# Side-chain choices in an antibody against PhoP

A surface rich in alanine offers a binder little to grip, and charged residues around it make close approach costly unless they find suitable partners. That is the problem posed by this largely helical site on the bacterial alkaline phosphatase synthesis transcriptional regulatory protein PhoP.

Target sequence: MKKKVLVCDDEPHIAESVAYIVDSLGCECLTAVNGEEALQYARDELPEVLVLDVRMPKMDGYAVCAQLKSDVATAGIRIIMLTAFGQRRDEEASEAAGADEFMAKPFSPRRLRIRLGELLGVAERIR

Starting antibody Fv: VH: EVQLVQSGAEVKKPGSSVKVSCKASGGILRVDPISWVRQAPGQGLEWMGVILPILDKTNYAQKFQGRVTITADESTSTAYMELSSLRSEDTAVYYCARLRLKDRTGGSWGQGTLVTVSS VL: NFMLTQPHSVSESPGKTVTISCTRSSGSSRRLGVQWYQQRPGSAPTTVIYEFRKRPSGVPDRFSGSIDSSSNSASLTISGLKTEDEADYYCQSVGNTVYYTVFGGGTKLTVL

The two are predicted to dock like this:
Amino acid sequence: MKKKVLVCDDEPHIAESVAYIVDSLGCECLTAVNGEEALQYARDELPEVLVLDVRMPKMDGYAVCAQLKSDVATAGIRIIMLTAFGQRRDEEASEAAGADEFMAKPFSPRRLRIRLGELLGVAERIR
Amino acid sequence: EVQLVQSGAEVKKPGSSVKVSCKASGGILRVDPISWVRQAPGQGLEWMGVILPILDKTNYAQKFQGRVTITADESTSTAYMELSSLRSEDTAVYYCARLRLKDRTGGSWGQGTLVTVSS
Amino acid sequence: NFMLTQPHSVSESPGKTVTISCTRSSGSSRRLGVQWYQQRPGSAPTTVIYEFRKRPSGVPDRFSGSIDSSSNSASLTISGLKTEDEADYYCQSVGNTVYYTVFGGGTKLTVL
């Protein structure tokens, strides 16, 4: 059974880039375009990893992260925050919300692939 | 760095209530879990509860359920702990603390607020 | 509910190494995020270890943390003991929800 990654970003190009990387790791990628969709898919599908944009309308990524991490059912989901340029404050907020990793946008596709591989436990067997 | 600054010491009579404040200077209270921990003279640390302001969610230790209320005001970056029906054994130093799950800075503790309950 | 058990006290000479244990009474497969706090008399606690073995900025590298999954325990090790290390040490972990917190009973470290 393929491991699942959920990506939540309201920028289609970012979501597509992440989906491409997830496919290259042999994993299934689910896409959400807002925080409410992300919460719903995370609860329903229980992905191993969520790649989560910070800046989204209405419900931002910090609120999504905090909500998933405060619920025992979803707290095990590993979360990579995609943060805005300007770093130190965003880094602290990501940690406070409970994120497992963070990366500033624009992100390195190679670095994201490495971090996803490590979180998914697939670094030893790359397809 | 984020500092947590608490209100001053209080002397209270049995049966009354106390409300201690905790202001987070330079930090983001919205995403911070703020816990309240007390320490009676000569005793260990005792967790009382937490608020997650971004979710408006609280959780209390069972010992304090029904007597403690933890709130936060994001506009002033201030958390509050109110303990009611005070008794002499509530005499303690009360701390606020950021007890984050993942915290590369090591979190922070307020300076403590001595609450003395005496007749 | 679970408890974190620490020895009541430990002592050792300056320059030597001491290890303080923190044993979780129940809960298996959980990821133990164990933190360690130092509290000197009259002061608020400060963090010396987080996430089992990570050290906050400014904490000397003679403070280290370890885990032993087989005994459901974590340890704080202080090498090269100095007299200023004399303090109370508390371990802390999360409970059955990620925001429920448990402290160990504390360990008084005496440097003889």
């Amino acid at each position: 059974m393929k491991k699942k990654v959920l990506v939540c970003d309201d920028e289609p190009h970012i979501a597509e880039s992440v989906a491409y990387i997830v496919d290259s790791l042999g994993c299934e990628c689910l896409t959400a375009v807002n925080g409410e969709e992300a919460l719903q898919y995370a609860r329903d599908e229980l992905p191993e990893v969520l790649v989560l944009d910070v800046r989204m309308p209405k419900m931002d990524g910090y609120a999504v992260c905090a909500q998933l991490k405060s619920d025992v059912a979803t707290a095990g989901i590993r979360i990579i925050m995609l943060t805005a340029f300007g770093q130190r404050r965003d880094e602290e907020a990501s940690e406070a919300a409970g994120a497992d990793e963070f990366m500033a946008k624009p992100f390195s596709p190679r670095r994201l692939r490495i971090r996803l591989g490590e979180l998914l436990g697939v670094a030893e067997r790359i397809r | 760095e984020v500092q947590l600054v608490q209100s001053g010491a209080e002397v209270k009579k049995p049966g009354s209530s106390v409300k201690v404040s905790c202001k987070a200077s330079g930090g983001i209270l919205r995403v911070d879990p703020i816990s309240w921990v007390r320490q009676a003279p000569g005793q260990g640390l005792e967790w009382m509860g937490v608020i997650l302001p971004i979710l408006d969610k609280t959780n209390y230790a069972q010992k304090f359920q029904g007597r403690v209320t933890i709130t936060a005001d994001e506009s002033t970056s201030t958390a509050y702990m109110e303990l009611s029906s005070l008794r002499s054994e509530d005499t303690a130093v009360y701390y606020c603390a950021r007890l984050r799950l993942k915290d590369r800075t090591g979190g922070s503790w307020g300076q403590g607020t001595l609450v003395t309950v005496s007749s | 509910n679970f408890m974190l058990t620490q020895p009541h006290s430990v002592s050792e000479s300056p320059g030597k190494t001491v290890t303080i244990s923190c044993t979780r009474s129940s809960g298996s497969s959980r990821r133990l995020g164990v933190q360690w706090y130092q509290q000197r008399p009259g002061s608020a606690p400060t963090t010396v270890i987080y996430e089992f073995r990570k050290r906050p900025s400014g904490v000397p590298d003679r403070f280290s943390g370890s885990i032993d999954s087989s005994s459901n325990s974590a340890s704080l090790t202080i090498s090269g003991l100095k007299t200023e290390d004399e303090a109370d040490y508390y371990c802390q972990s999360v409970g059955n929800t990620v925001y429920y917190t448990v402290f160990g009973g504390g360990t008084k470290l005496t440097v003889l």

Numbering runs sequentially along each chain and follows no antibody scheme. Every structure and outcome here is computed, and none is measured. Each design is compared with the parent sequence, meaning the best one so far.

## Heavy-chain D32->I

What happens when this CDR-H1 aspartate becomes isoleucine?

Prediction: The substitution is deleterious. D32 only grazes target A96, and with I32 the antibody cannot be placed reliably. So faint a contact does not explain the loss.

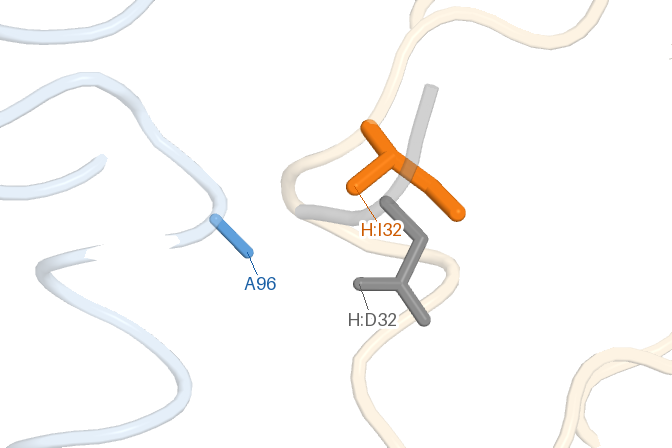
Heavy-chain D32->I beside target A96, with the old side chain gray, the new one orange and target residues blue. These views use one predicted model apiece and draw its polar contacts as dashes; the text goes by what most predictions agree on, which may be fewer bonds.

## Heavy-chain V31->I and light-chain V98->E

How does a larger CDR-H1 side chain fare alongside a new acid in CDR-L3?

Prediction: The pair comes out behind. In the parent sequence, heavy-chain V31 rests against target Y62 and A96, and light-chain V98 against target S70. The variant has no dependable pose, and this comparison cannot apportion the blame.

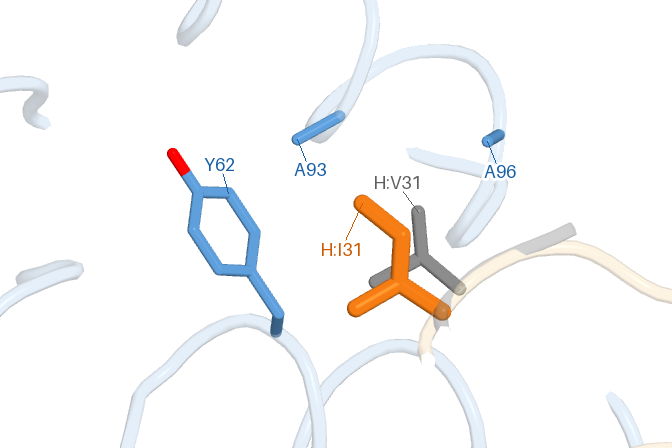
Heavy-chain V31->I overlaid on the parent pose, with target Y62, A93 and A96.

## Heavy-chain R104->W

What follows from putting tryptophan at this CDR-H3 position?

Prediction: Affinity is predicted to be lower. R104 forms a salt bridge with target E95, which uncharged tryptophan cannot reproduce. That loss may be why the modelled complex becomes uncertain.

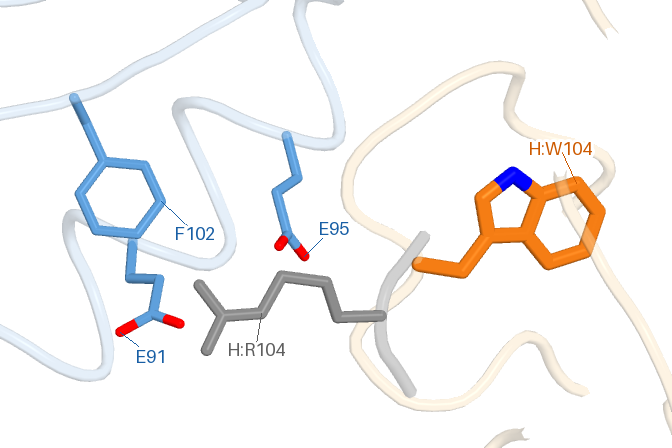
Heavy-chain R104->W overlaid on the parent pose, with target E91, E95 and F102.

## Heavy-chain R30->Y

How does tyrosine compare with arginine in CDR-H1?

Prediction: Tyrosine comes out behind. R30 pairs with target D60, whereas the Y30 design finds no clear placement. Tyrosine can donate a hydrogen bond, but the aspartate probably needs a positive partner.

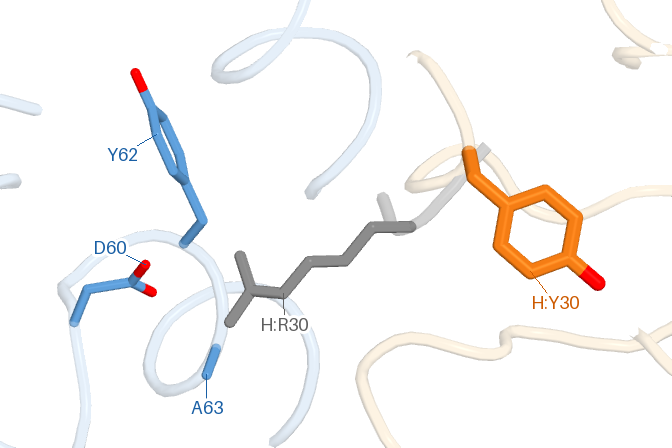
Heavy-chain R30->Y overlaid on the parent pose, with target D60, Y62 and A63.

## Light-chain N96->G

What does removing this CDR-L3 side chain do?

Prediction: Removal is deleterious. N96 merely brushes target V72, yet glycine leaves the pose unresolved. The contacts offer no explanation, though glycine may make the loop too flexible.

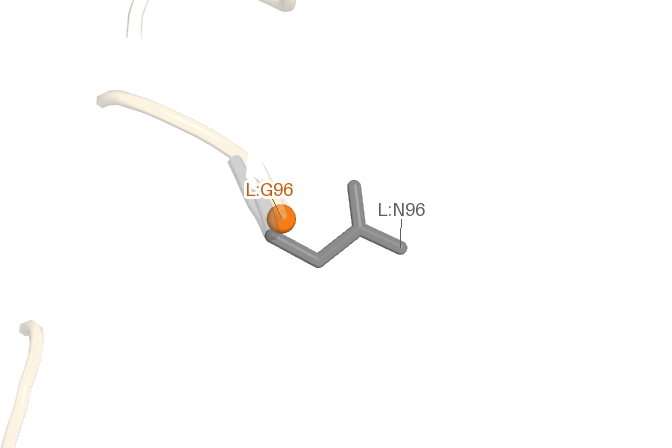
Light-chain N96->G overlaid on the parent pose, with no target residue near enough to draw.

## Heavy-chain L55->F

How does an aromatic ring fare in CDR-H2?

Prediction: Modelled affinity is lower. L55 lies against target helix residues A66 and Q67, and F55 yields no trustworthy complex. Both side chains are nonpolar, so size or shape is the likely problem.

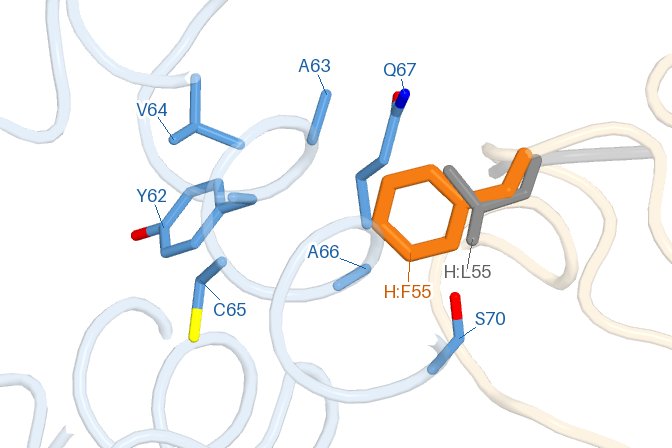
Heavy-chain L55->F overlaid on the parent pose, with target residues including A63, A66 and Q67.

## Heavy-chain R104->N

What if this CDR-H3 arginine becomes a small amide?

Prediction: The design falls behind. Asparagine cannot keep the salt bridge to target E95, and the placement becomes doubtful. Since large and small neutral residues both lose, charge appears to matter in this pose.

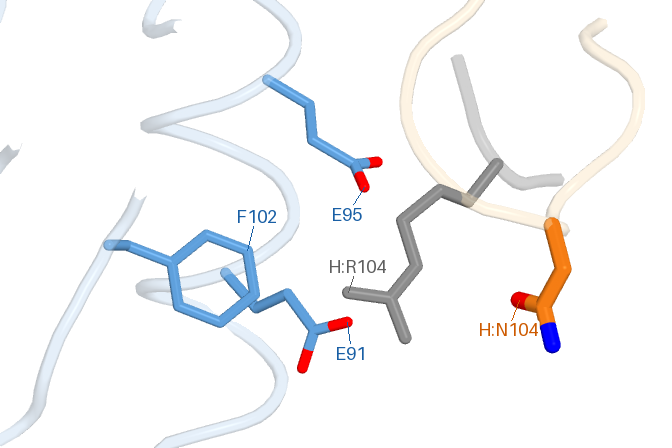
Heavy-chain R104->N overlaid on the parent pose, with target E91, E95 and F102.

## Heavy-chain R30->Y and light-chain Y99->F

What results from combining tyrosine in CDR-H1 with phenylalanine in CDR-L3?

Prediction: Together they are deleterious. Heavy-chain R30 bridges to target D60 and light-chain Y99 leans on target S70, while the variant has no reliable arrangement. R30->Y already loses alone, so this says little about Y99->F.

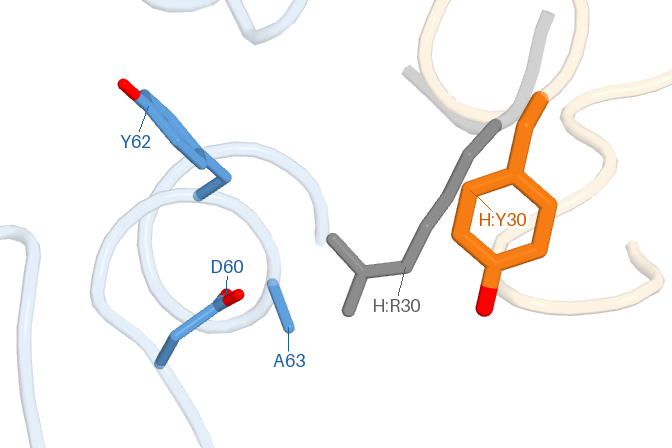
Heavy-chain R30->Y overlaid on the parent pose, with target D60, Y62 and A63.

## Heavy-chain K102->M

How does methionine compare with lysine in CDR-H3?

Prediction: Expected affinity is lower. K102 makes a salt bridge with target D100, and the M102 design lacks a well-defined pose. Methionine has a similar shape, which points to the missing charge.

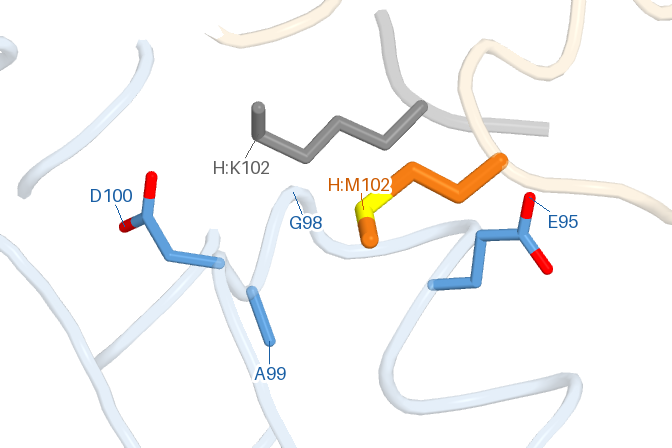
Heavy-chain K102->M with target E95, G98, A99 and D100.

## Heavy-chain R100->H and K102->N

What happens when two basic CDR-H3 residues become shorter polar ones?

Prediction: This design comes out behind. R100 contacts target A96 and K102 pairs with target D100, but their replacements cannot be located with confidence. Lost positive charge is a plausible cause, although neither substitution is isolated.

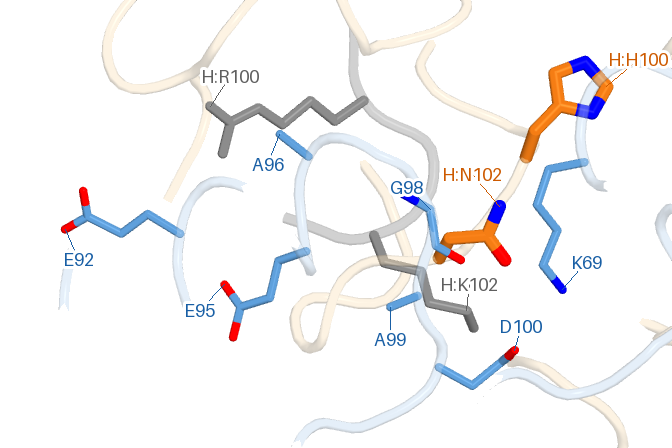
Heavy-chain R100->H and K102->N with target residues including E95, A96 and D100.

## Heavy-chain V31->S

What is the effect of serine at this CDR-H1 position?

Prediction: Serine is deleterious. Valine covers target Y62 and A96, and without it no convincing complex emerges. A small hydroxyl group probably matches this nonpolar patch poorly.

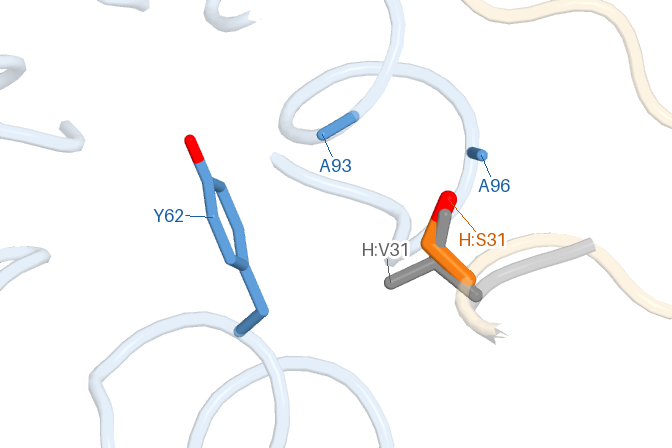
Heavy-chain V31->S overlaid on the parent pose, with target Y62, A93 and A96.

## Light-chain V98->E

How does the CDR-L3 glutamate fare by itself?

Prediction: Computed affinity is lower. V98 sits against target S70, while E98 leaves the docking uncertain, perhaps because burying a charge is costly. This substitution could account for the earlier paired loss, so heavy-chain V31->I remains unjudged.

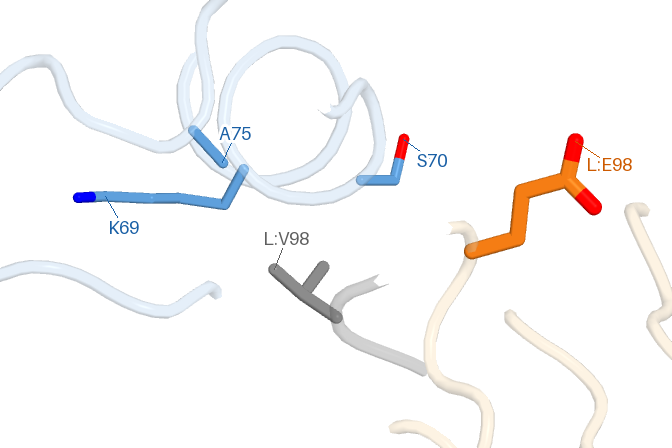
Light-chain V98->E overlaid on the parent pose, with target K69, S70 and A75.

## Light-chain L32->H

What happens when this CDR-L1 leucine becomes histidine?

Prediction: The substitution is beneficial and enters the parent sequence. L32 has no consistent target contact, and H32 only skims target V72. However, the pose shifts, bringing heavy-chain L101 against target S70, V72 and A75. The gain probably owes more to that packing than to histidine's own contact.

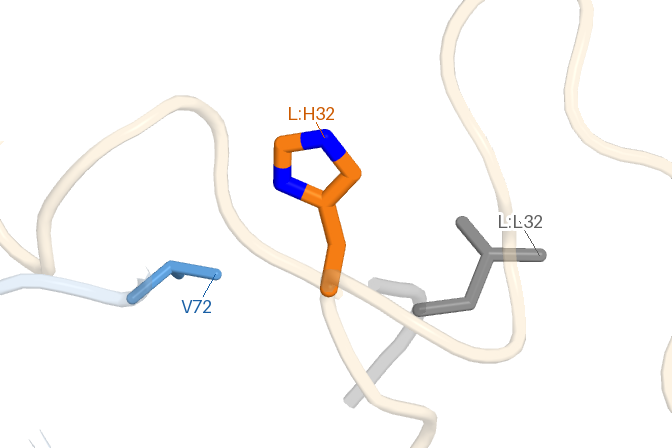
Light-chain L32->H beside target V72, with the earlier binder overlaid on the variant's pose.

## Heavy-chain D32->S and R104->W

How does serine in CDR-H1 fare together with tryptophan in CDR-H3?

Prediction: The pair comes out ahead, and both are carried forward. In the shifted pose, R104 lies near the like-charged target R78, whereas W104 makes no persistent contact. S32 grazes target A96 as D32 does, and heavy-chain V31 picks up packing against target Y62.

Relief of repulsion could explain why a substitution that loses in the starting pose is acceptable here, but neither change can be credited separately.

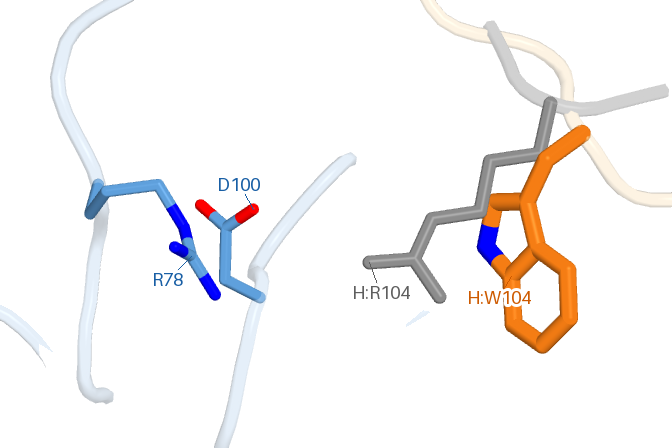
Heavy-chain R104->W with target R78 and D100.

## Light-chain Y99->F

What does removing this CDR-L3 hydroxyl do by itself?

Prediction: Predicted affinity is much higher, and the design becomes the parent sequence. Either ring touches target S70 only lightly. Elsewhere, heavy-chain R100 gains a salt bridge with target E95, while heavy-chain K102 leaves target A75 and approaches the positive target K69. The new bridge may contribute, but the ring's own contacts do not explain so large a gain.

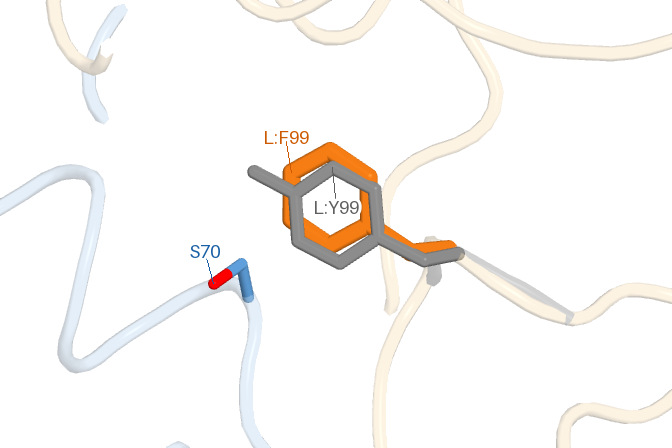
Light-chain Y99->F with target S70.

## Heavy-chain R30->G

What if this CDR-H1 arginine becomes glycine?

Prediction: The design comes out far behind. The salt bridge to target D60 disappears, and G30 holds no stable contact. Heavy-chain I28 gains packing on target A93, heavy-chain S32 hydrogen-bonds to the target A96 backbone, and heavy-chain K102 moves clear of target K69. These changes apparently cannot offset the lost bridge.

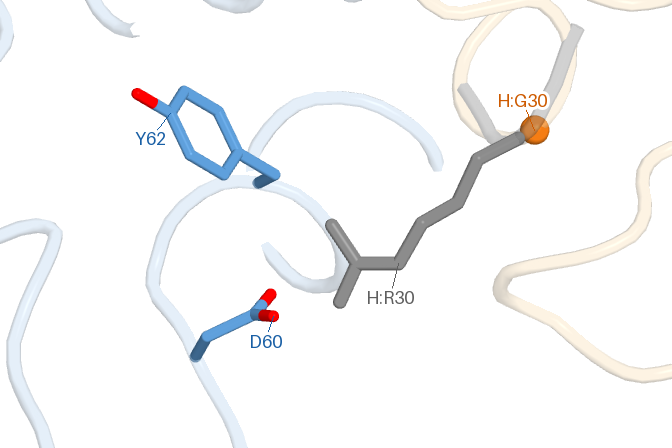
Heavy-chain R30->G with target D60 and Y62.

## Heavy-chain K57->I

How does isoleucine compare with lysine in CDR-H2?

Prediction: The substitution is roughly neutral and is not kept. Neither residue engages the target consistently, which may explain the indifference. Heavy-chain S32 gains a hydrogen bond to the target A96 backbone and light-chain F99 settles against target S70, without evident benefit.

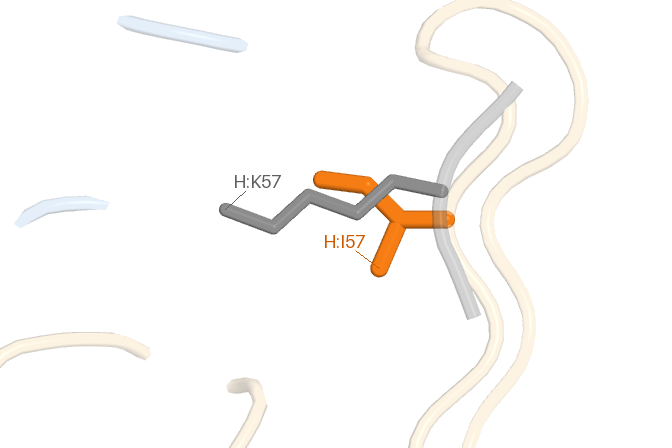
Heavy-chain K57->I, with no target residue near enough to draw.

## The resulting antibody

The best design carries heavy-chain D32->S and R104->W with light-chain L32->H and Y99->F. It comes out far ahead of the start in the prediction, with a confidently modelled interface.

Final sequence: VH: EVQLVQSGAEVKKPGSSVKVSCKASGGILRVSPISWVRQAPGQGLEWMGVILPILDKTNYAQKFQGRVTITADESTSTAYMELSSLRSEDTAVYYCARLRLKDWTGGSWGQGTLVTVSS VL: NFMLTQPHSVSESPGKTVTISCTRSSGSSRRHGVQWYQQRPGSAPTTVIYEFRKRPSGVPDRFSGSIDSSSNSASLTISGLKTEDEADYYCQSVGNTVFYTVFGGGTKLTVL

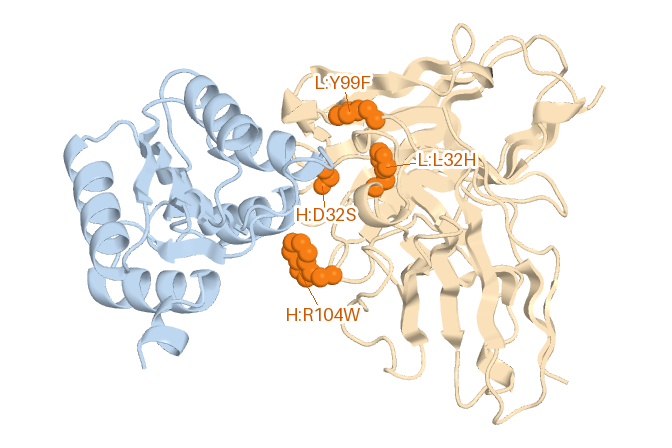
The whole final complex, with the target pale blue, the binder pale orange and side chains that differ from the start as orange spheres.

## What this target wants from a binder

The predictions favor positive side chains facing the target's acids: heavy-chain R30 with D60, R100 with E95, and K102 with D100, although that lysine also lies near target K69 and R78.

They also favor aliphatic packing on the helices. Heavy-chain I28 and V31 cover target A96, with V31 also reaching Y62 and A97, while heavy-chain I54 and L55 together cover target Y62, A63 and Q67. Heavy-chain L101 lies along target S70, D71 and V72. Light-chain R31 and T97 pack against that same stretch, and light-chain N96 and V98 hold it through backbone hydrogen bonds. Histidine at light-chain 32 and phenylalanine at light-chain 99 appear to help indirectly.

The predictions argue against neutralizing heavy-chain R30 or, in the starting pose, K102. That pose also disfavors heavy-chain S31, I32 and F55, and light-chain G96 and E98. Charge is best judged in the current pose, since heavy-chain R104 faces an acid in one arrangement and an arginine in another.